How do you grip a protein surface where greasy side chains sit among charged groups and exposed backbone? Covering the greasy parts usually pays, but each polar group that loses its water needs a new partner. That is the problem posed by our target, a bacterial helix-hairpin-helix domain-containing protein.

The target sequence, possibly one domain of the protein: MKLQIDRAAIRQLEDLPNIGKAGAADLRLLGIHTPAQLIGQDPYRMYEELCRLTKTRHDPCVYDVFISAVRFMEGAPALPWWNYTAERKAYLRAGK

The starting design, an 89-residue minibinder: NIRAMLRFRYDLYLSYLDEMEDYVEKVLRGEFGFSREQRRQAKRSLRLYKRGLDEMEQLVKNADPSRIDEVEALFKESYAIFMELVNAQ

Co-folded model of the target and the binder:
């Protein structure tokens, strides 16, 4: 995990905050092979697509992991995934 | 499946361990000029995090999410201490 990550130093998916081997494999399944490909992605759609492709519901924290990675590439600080949990729960309660 | 979901969370928490160990090592060797109390807090942060990993591993082994909130509180407390130190340097 990279709490003090220089965005310019990111080369591969596993360099991203909160992304290890499992997360990188999930991103590749979604057709995302480079960190730059996260820019403009919708993390909620990414989660739903992952569930659809794998025919299973994933741990809800996967939403938070995807949010963290997308926002980091779009300029946000590297934050642990659990910083996004409240936002995700509010979003899901709103029926989005 | 429950075990796979718990394993995924365990691996996420585990991914922080190396960075935390490296930081605490720097704190303890005096790299940031922290006080004795701050060095003690660094040790406590790492101990809490490692305890969380041990507890999480048991949840995975038993496929039993019943104590997940209690276990995750260990990681959150550890992180709060860690970030207080990072912000103080």
């Amino acid at each position: 995990m990279k709490l003090q990550i220089d965005r310019a130093a990111i080369r591969q998916l596993e360099d991203l905050p909160n992304i290890g081997k499992a997360g990188a494999a999930d991103l590749r399944l979604l057709g995302i092979h480079t960190p730059a490909q996260l820019i403009g992605q919708d993390p909620y759609r990414m989660y739903e697509e992952l569930c659809r492709l794998t025919k299973t519901r994933h741990d809800p924290c996967v939403y938070d992991v995807f949010i963290s990675a997308v926002r980091f590439m779009e300029g946000a600080p590297a934050l642990p995934w659990w910083n996004y949990t409240a936002e995700r729960k509010a979003y899901l309660r709103a029926g989005k | 499946n429950i075990r796979a979901m718990l394993r995924f969370r365990y691996d996420l928490y585990l991914s922080y361990l190396d960075e935390m160990e490296d930081y605490v090592e720097k704190v303890l060797r005096g790299e940031f000029g922290f006080s004795r109390e701050q060095r003690r807090q660094a040790k406590r942060s790492l101990r809490l995090y490692k305890r969380g990993l041990d507890e999480m591993e048991q949840l995975v082994k038993n496929a039993d999410p019943s104590r997940i909130d209690e276990v995750e509180a260990l990681f959150k407390e550890s992180y709060a201490i860690f970030m207080e130190l990072v912000n103080a340097q």

Nothing here is measured in a lab: the structures and the effect of every mutation are computed. Each round mutates the best design so far, the incumbent, and is judged against it.

Round 1. What's the binding verdict on E19H, in the binder's first helix?

Prediction: Unfavorable, with far weaker binding. The glutamate lies against the target's M1, K2 and L3 and hydrogen-bonds to the backbone of the latter two. With histidine, the binder cannot be placed reliably. A carboxylate suits backbone NH groups, and the ring is probably a poor substitute.

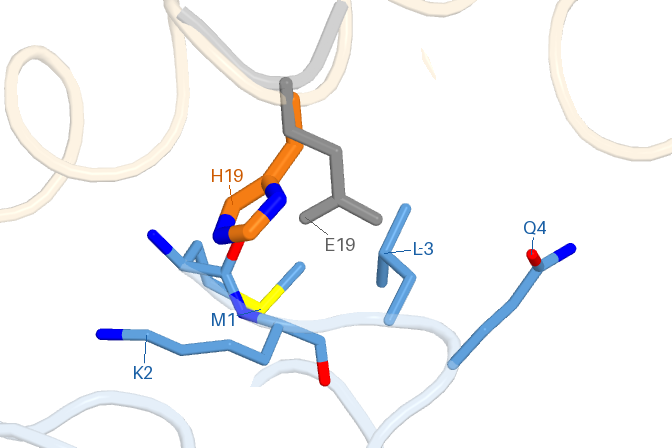
E19H overlaid on the earlier design's pose, with the old side chain gray, the new one orange and target residues M1, K2, L3 and Q4 blue. In every panel, a dashed line is a polar contact in that particular model; the description keeps to bonds found in a majority of the models.

Round 2. Does Y16F, one turn away, sacrifice binding strength?

Prediction: Yes, strength drops. The tyrosine touches target M1, P80, W81 and W82 and hydrogen-bonds to N18. Phenylalanine contacts only M1 and L3, suggesting that the hydroxyl holds the ring in place.

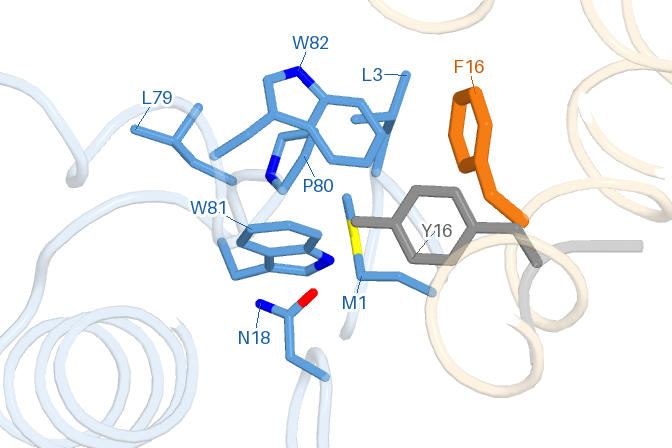
Y16F among target M1, L3, N18, P80, W81 and W82.

Round 3. Does F82N, in the binder's third helix, gain or lose affinity?

Prediction: It loses affinity. Phenylalanine rests on target L3, which the small, polar asparagine only grazes. Other contacts shift too, but losing this hydrophobic pairing is the simplest explanation.

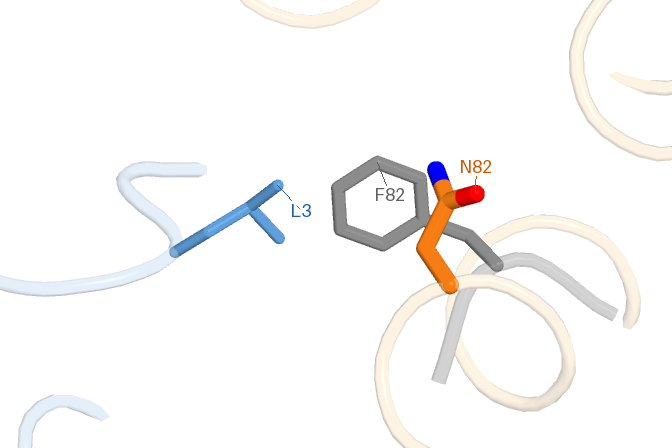
F82N beside target L3.

Round 4. What's the verdict on F8W, in the first helix?

Prediction: Unfavorable, with weaker binding. Phenylalanine sits against target A22, C61 and V62. Tryptophan keeps those and adds G23, V65 and a hydrogen bond to D26. However, binder R9, L12 and Y13 each lose a contact, so the larger ring may unsettle its neighbors.

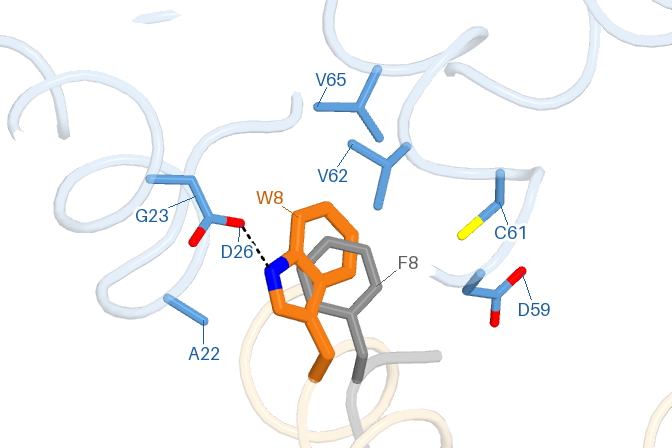
F8W with target A22, G23, D26, C61, V62 and V65.

Round 5. Does Y23F, farther along that helix, cost binding strength?

Prediction: No, strength improves, and this variant becomes the incumbent. The tyrosine has no consistent partner, whereas phenylalanine settles against target M1, plausibly because a ring without a hydroxyl better suits methionine. Binder K76 also picks up target W82, and binder Y79 reaches target L3.

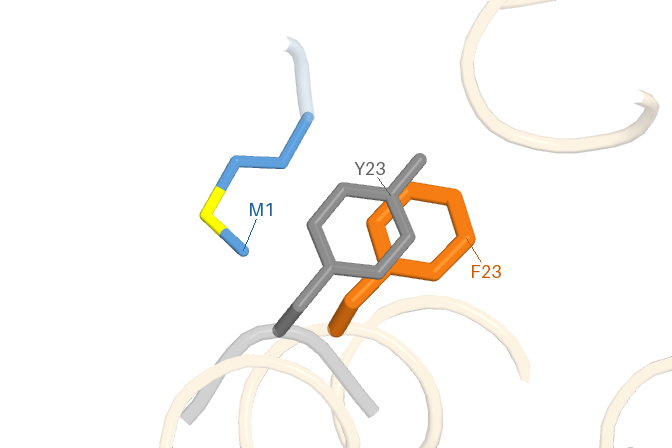
Y23F beside target M1.

Round 6. Does affinity rise or fall with E72Q, in the third helix?

Prediction: It rises, and the mutation is kept. The glutamate makes no lasting contact, but glutamine lies against target W81 and W82 and hydrogen-bonds to T85. A neutral amide is probably easier to bury beside tryptophans than a charge. Binder D69 also gains a salt bridge to target K89.

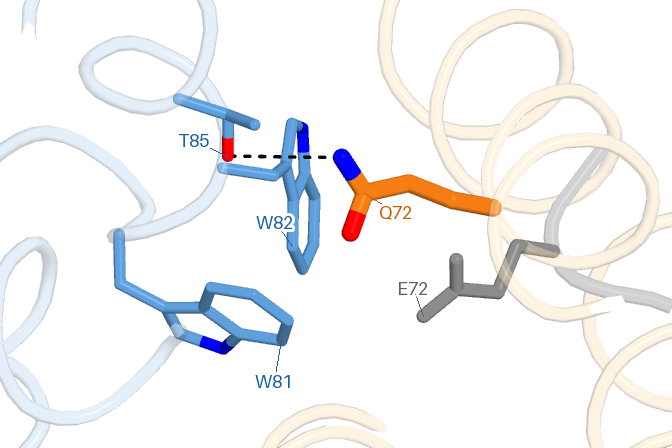
E72Q with target W81, W82 and T85.

Round 7. What's the verdict on E19D?

Prediction: Indifferent, with no real change in binding, so the incumbent stays. Glutamate here hydrogen-bonds to the backbone of target M1, K2 and L3, while the shorter aspartate reaches only K2. Keeping a carboxylate near this backbone may be enough.

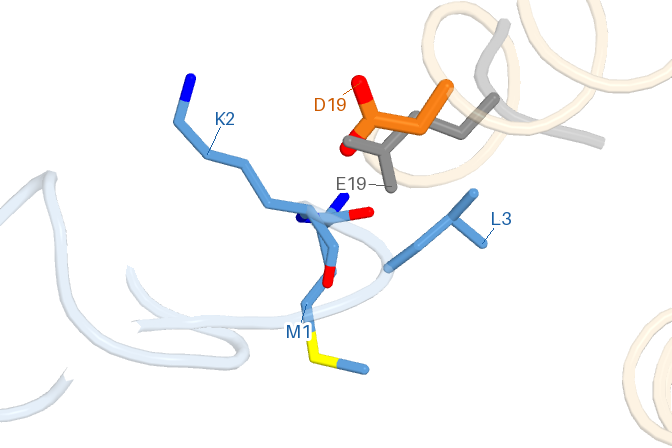
E19D beside target M1, K2 and L3.

Round 8. Does pairing R9L in the first helix with Q72M in the third sacrifice strength?

Prediction: Yes, a great deal. In the incumbent, R9 forms a salt bridge with target D59 and touches C61 and W81, while Q72 hydrogen-bonds to target T85. Neither replacement offers that polar chemistry, but no dependable pose emerges and the blame cannot be divided.

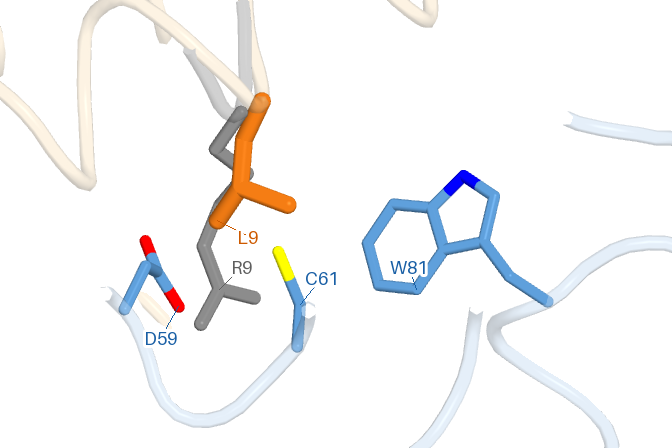
R9L overlaid on the earlier design's pose, with target D59, C61 and W81.

Round 9. Does Y13M, in the first helix, gain or lose affinity?

Prediction: It loses heavily. Both side chains touch target W81 and W82, but a flexible methionine may fit them less well than a flat ring. Nearby, binder L12, Y16 and E19 lose their packing against target V65, P80 and M1, respectively.

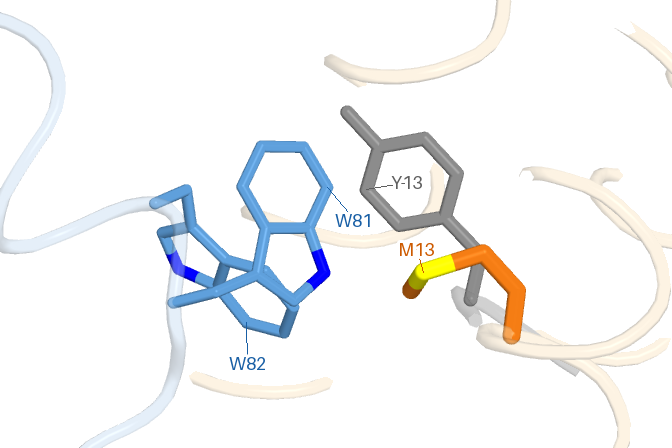
Y13M against target W81 and W82.

Round 10. How does binding fare with Y16H?

Prediction: It is far weaker. Histidine keeps a hydrogen bond to target N18 and adds one to the M1 backbone, but gives up P80. Hydrogen bonding alone seems insufficient without tyrosine's larger ring.

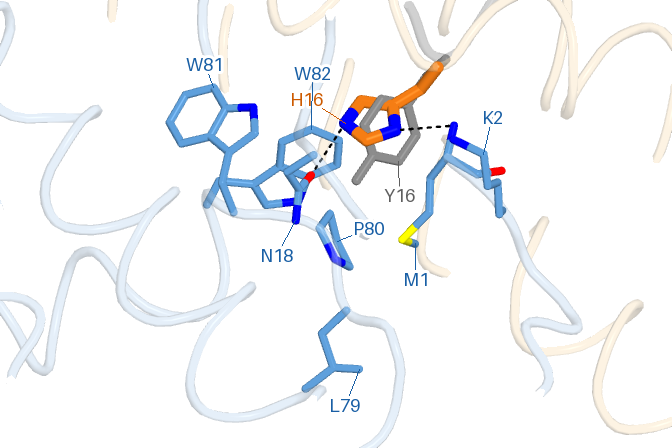
Y16H among target M1, N18, P80 and W82.

Round 11. Does E19S give up binding strength?

Prediction: Yes, binding weakens. Serine touches target L3 and hydrogen-bonds to the M1 backbone, but glutamate's bonds to K2 and L3 are gone. Since aspartate is tolerated in round 7 despite also losing bonds, the negative charge may be what matters.

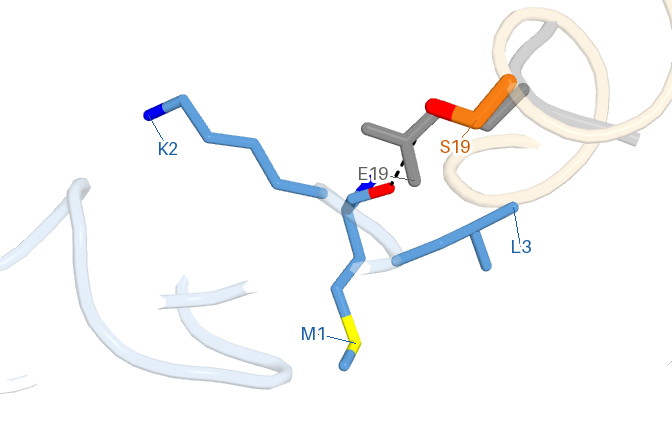
E19S beside target M1, K2 and L3.

Round 12. Do M5Q and E25D, both in the first helix, together raise or lower affinity?

Prediction: They raise it, and both join the incumbent. Methionine simply leans on target D59, whereas glutamine also touches H58 and hydrogen-bonds to the R57 backbone. Binder position 25 has no stable contact before or after. That makes M5Q the likelier contributor, though neither mutation is tested alone.

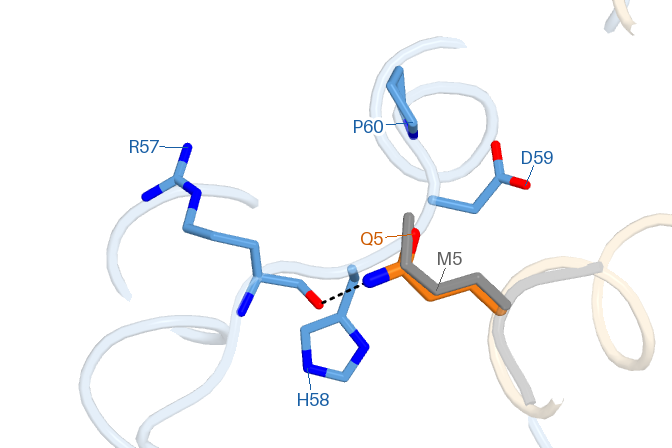
M5Q with target R57, H58, D59 and P60.

Round 13. What's the binding verdict on R9K?

Prediction: Unfavorable, with much weaker binding. Lysine retains the salt bridge to target D59 and still touches C61 and W81, so charge alone appears insufficient. Binder Q72 loses target W82 and T85, and binder D69 loses target K89. Arginine's broad, flat tip may help seat this whole region.

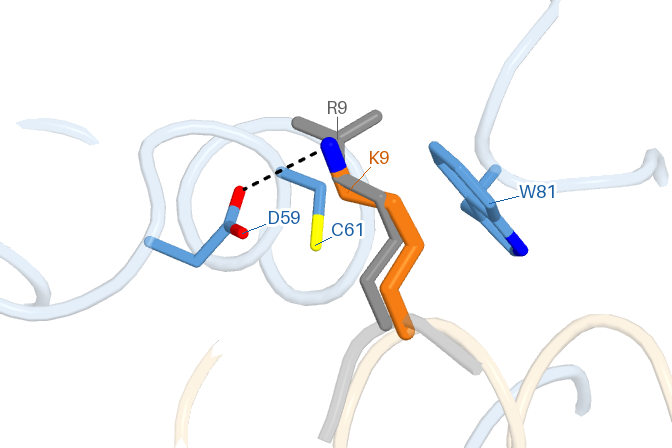
R9K with target D59, C61 and W81.

Round 14. Does Y16M sacrifice strength?

Prediction: Yes, by a wide margin. Methionine still meets target M1 and W82 but loses P80 and the hydrogen bond to N18. Taken with phenylalanine and histidine, this suggests the position needs both tyrosine's ring and its hydroxyl.

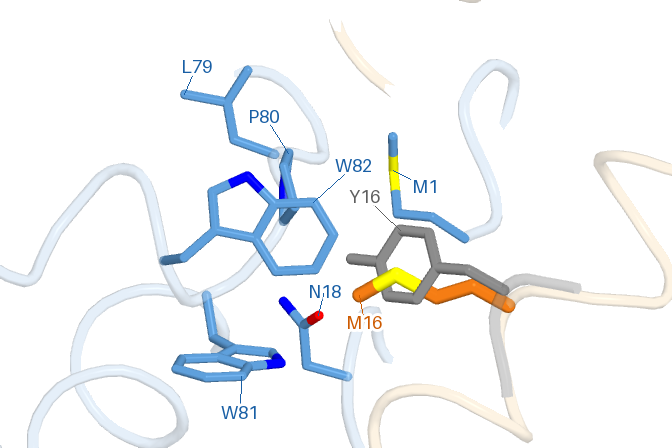
Y16M among target M1, N18, P80 and W82.

Round 15. Does Q72S gain or lose affinity against the incumbent?

Prediction: It loses affinity. Glutamine's contacts with target W81, W82 and T85 all disappear. Serine is also neutral and polar, but is presumably too short to reach them.

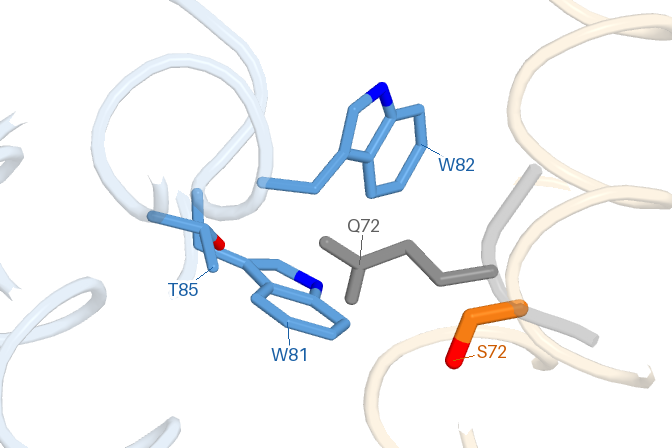
Q72S with target W81, W82 and T85.

Round 16. What's the verdict on L6H, early in the first helix?

Prediction: Indifferent, with binding about the same, so the incumbent stands. Either side chain merely brushes target D59, as befits a position at the rim of the interface.

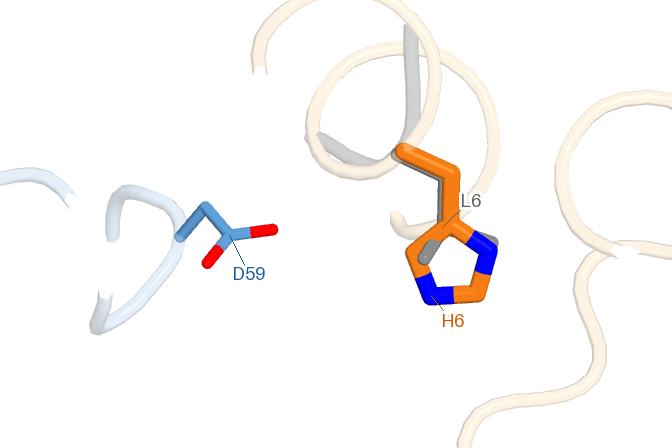
L6H near target D59.

Round 17. Does combining Y13F with E19D cost binding strength?

Prediction: Yes, binding weakens. Phenylalanine keeps tyrosine's contacts with target W81 and W82, while aspartate loses glutamate's backbone hydrogen bonds and scarcely reaches target M1, K2 and L3. E19D alone is neutral in round 7, which casts suspicion on Y13F, but the incumbent has since changed and either mutation could contribute.

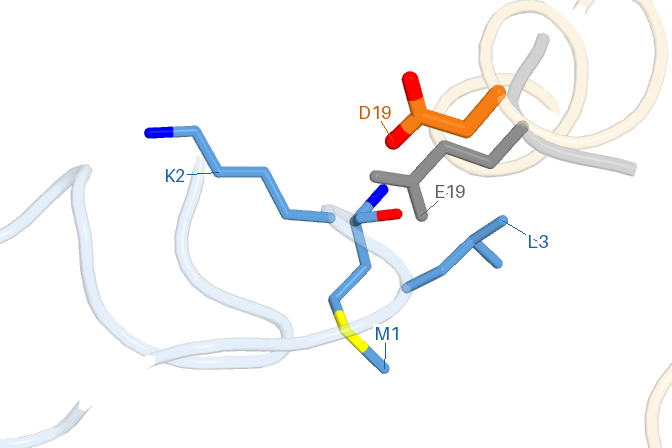
E19D with target M1, K2 and L3.

The best design is the one from round 12. It carries M5Q, Y23F, E25D and E72Q, has a confidently modelled interface and is predicted to bind far better than the start.

Its sequence: NIRAQLRFRYDLYLSYLDEMEDFVDKVLRGEFGFSREQRRQAKRSLRLYKRGLDEMEQLVKNADPSRIDEVQALFKESYAIFMELVNAQ

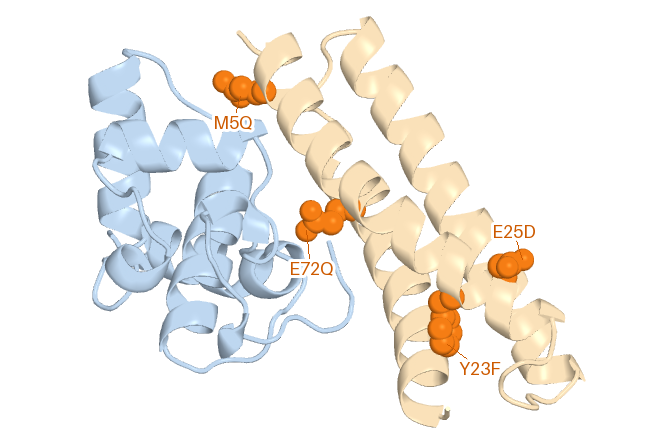
The whole final complex, with the target pale blue, the binder pale orange and side chains that differ from the start as orange spheres.

So what does this target want? Along the binder's first helix, the predictions favor phenylalanine at 8 against target A22, C61 and V62, and arginine at 9 for target D59. They favor tyrosine at 13 on target W81 and W82, another tyrosine at 16 spanning target N18 and P80, and a carboxylate at 19, most safely glutamate, for the backbone of target K2 and L3. On the third helix, they favor glutamine at 72, neutral and long enough to reach the target's tryptophans and T85, and phenylalanine at 82 over target L3.

At the edges, phenylalanine is preferred to tyrosine at binder position 23, although its contact with target M1 does not persist in the final model. Glutamine at 5 looks useful, with the caveat that it arrives alongside E25D.

The predictions argue against enlarging binder F8, putting small polar residues at 72 or 82, removing the charge at 19 or trading the interface tyrosines for methionine. They also warn against trusting swaps that look conservative, such as R9K and Y16F, where shape and polar chemistry seem to be needed together.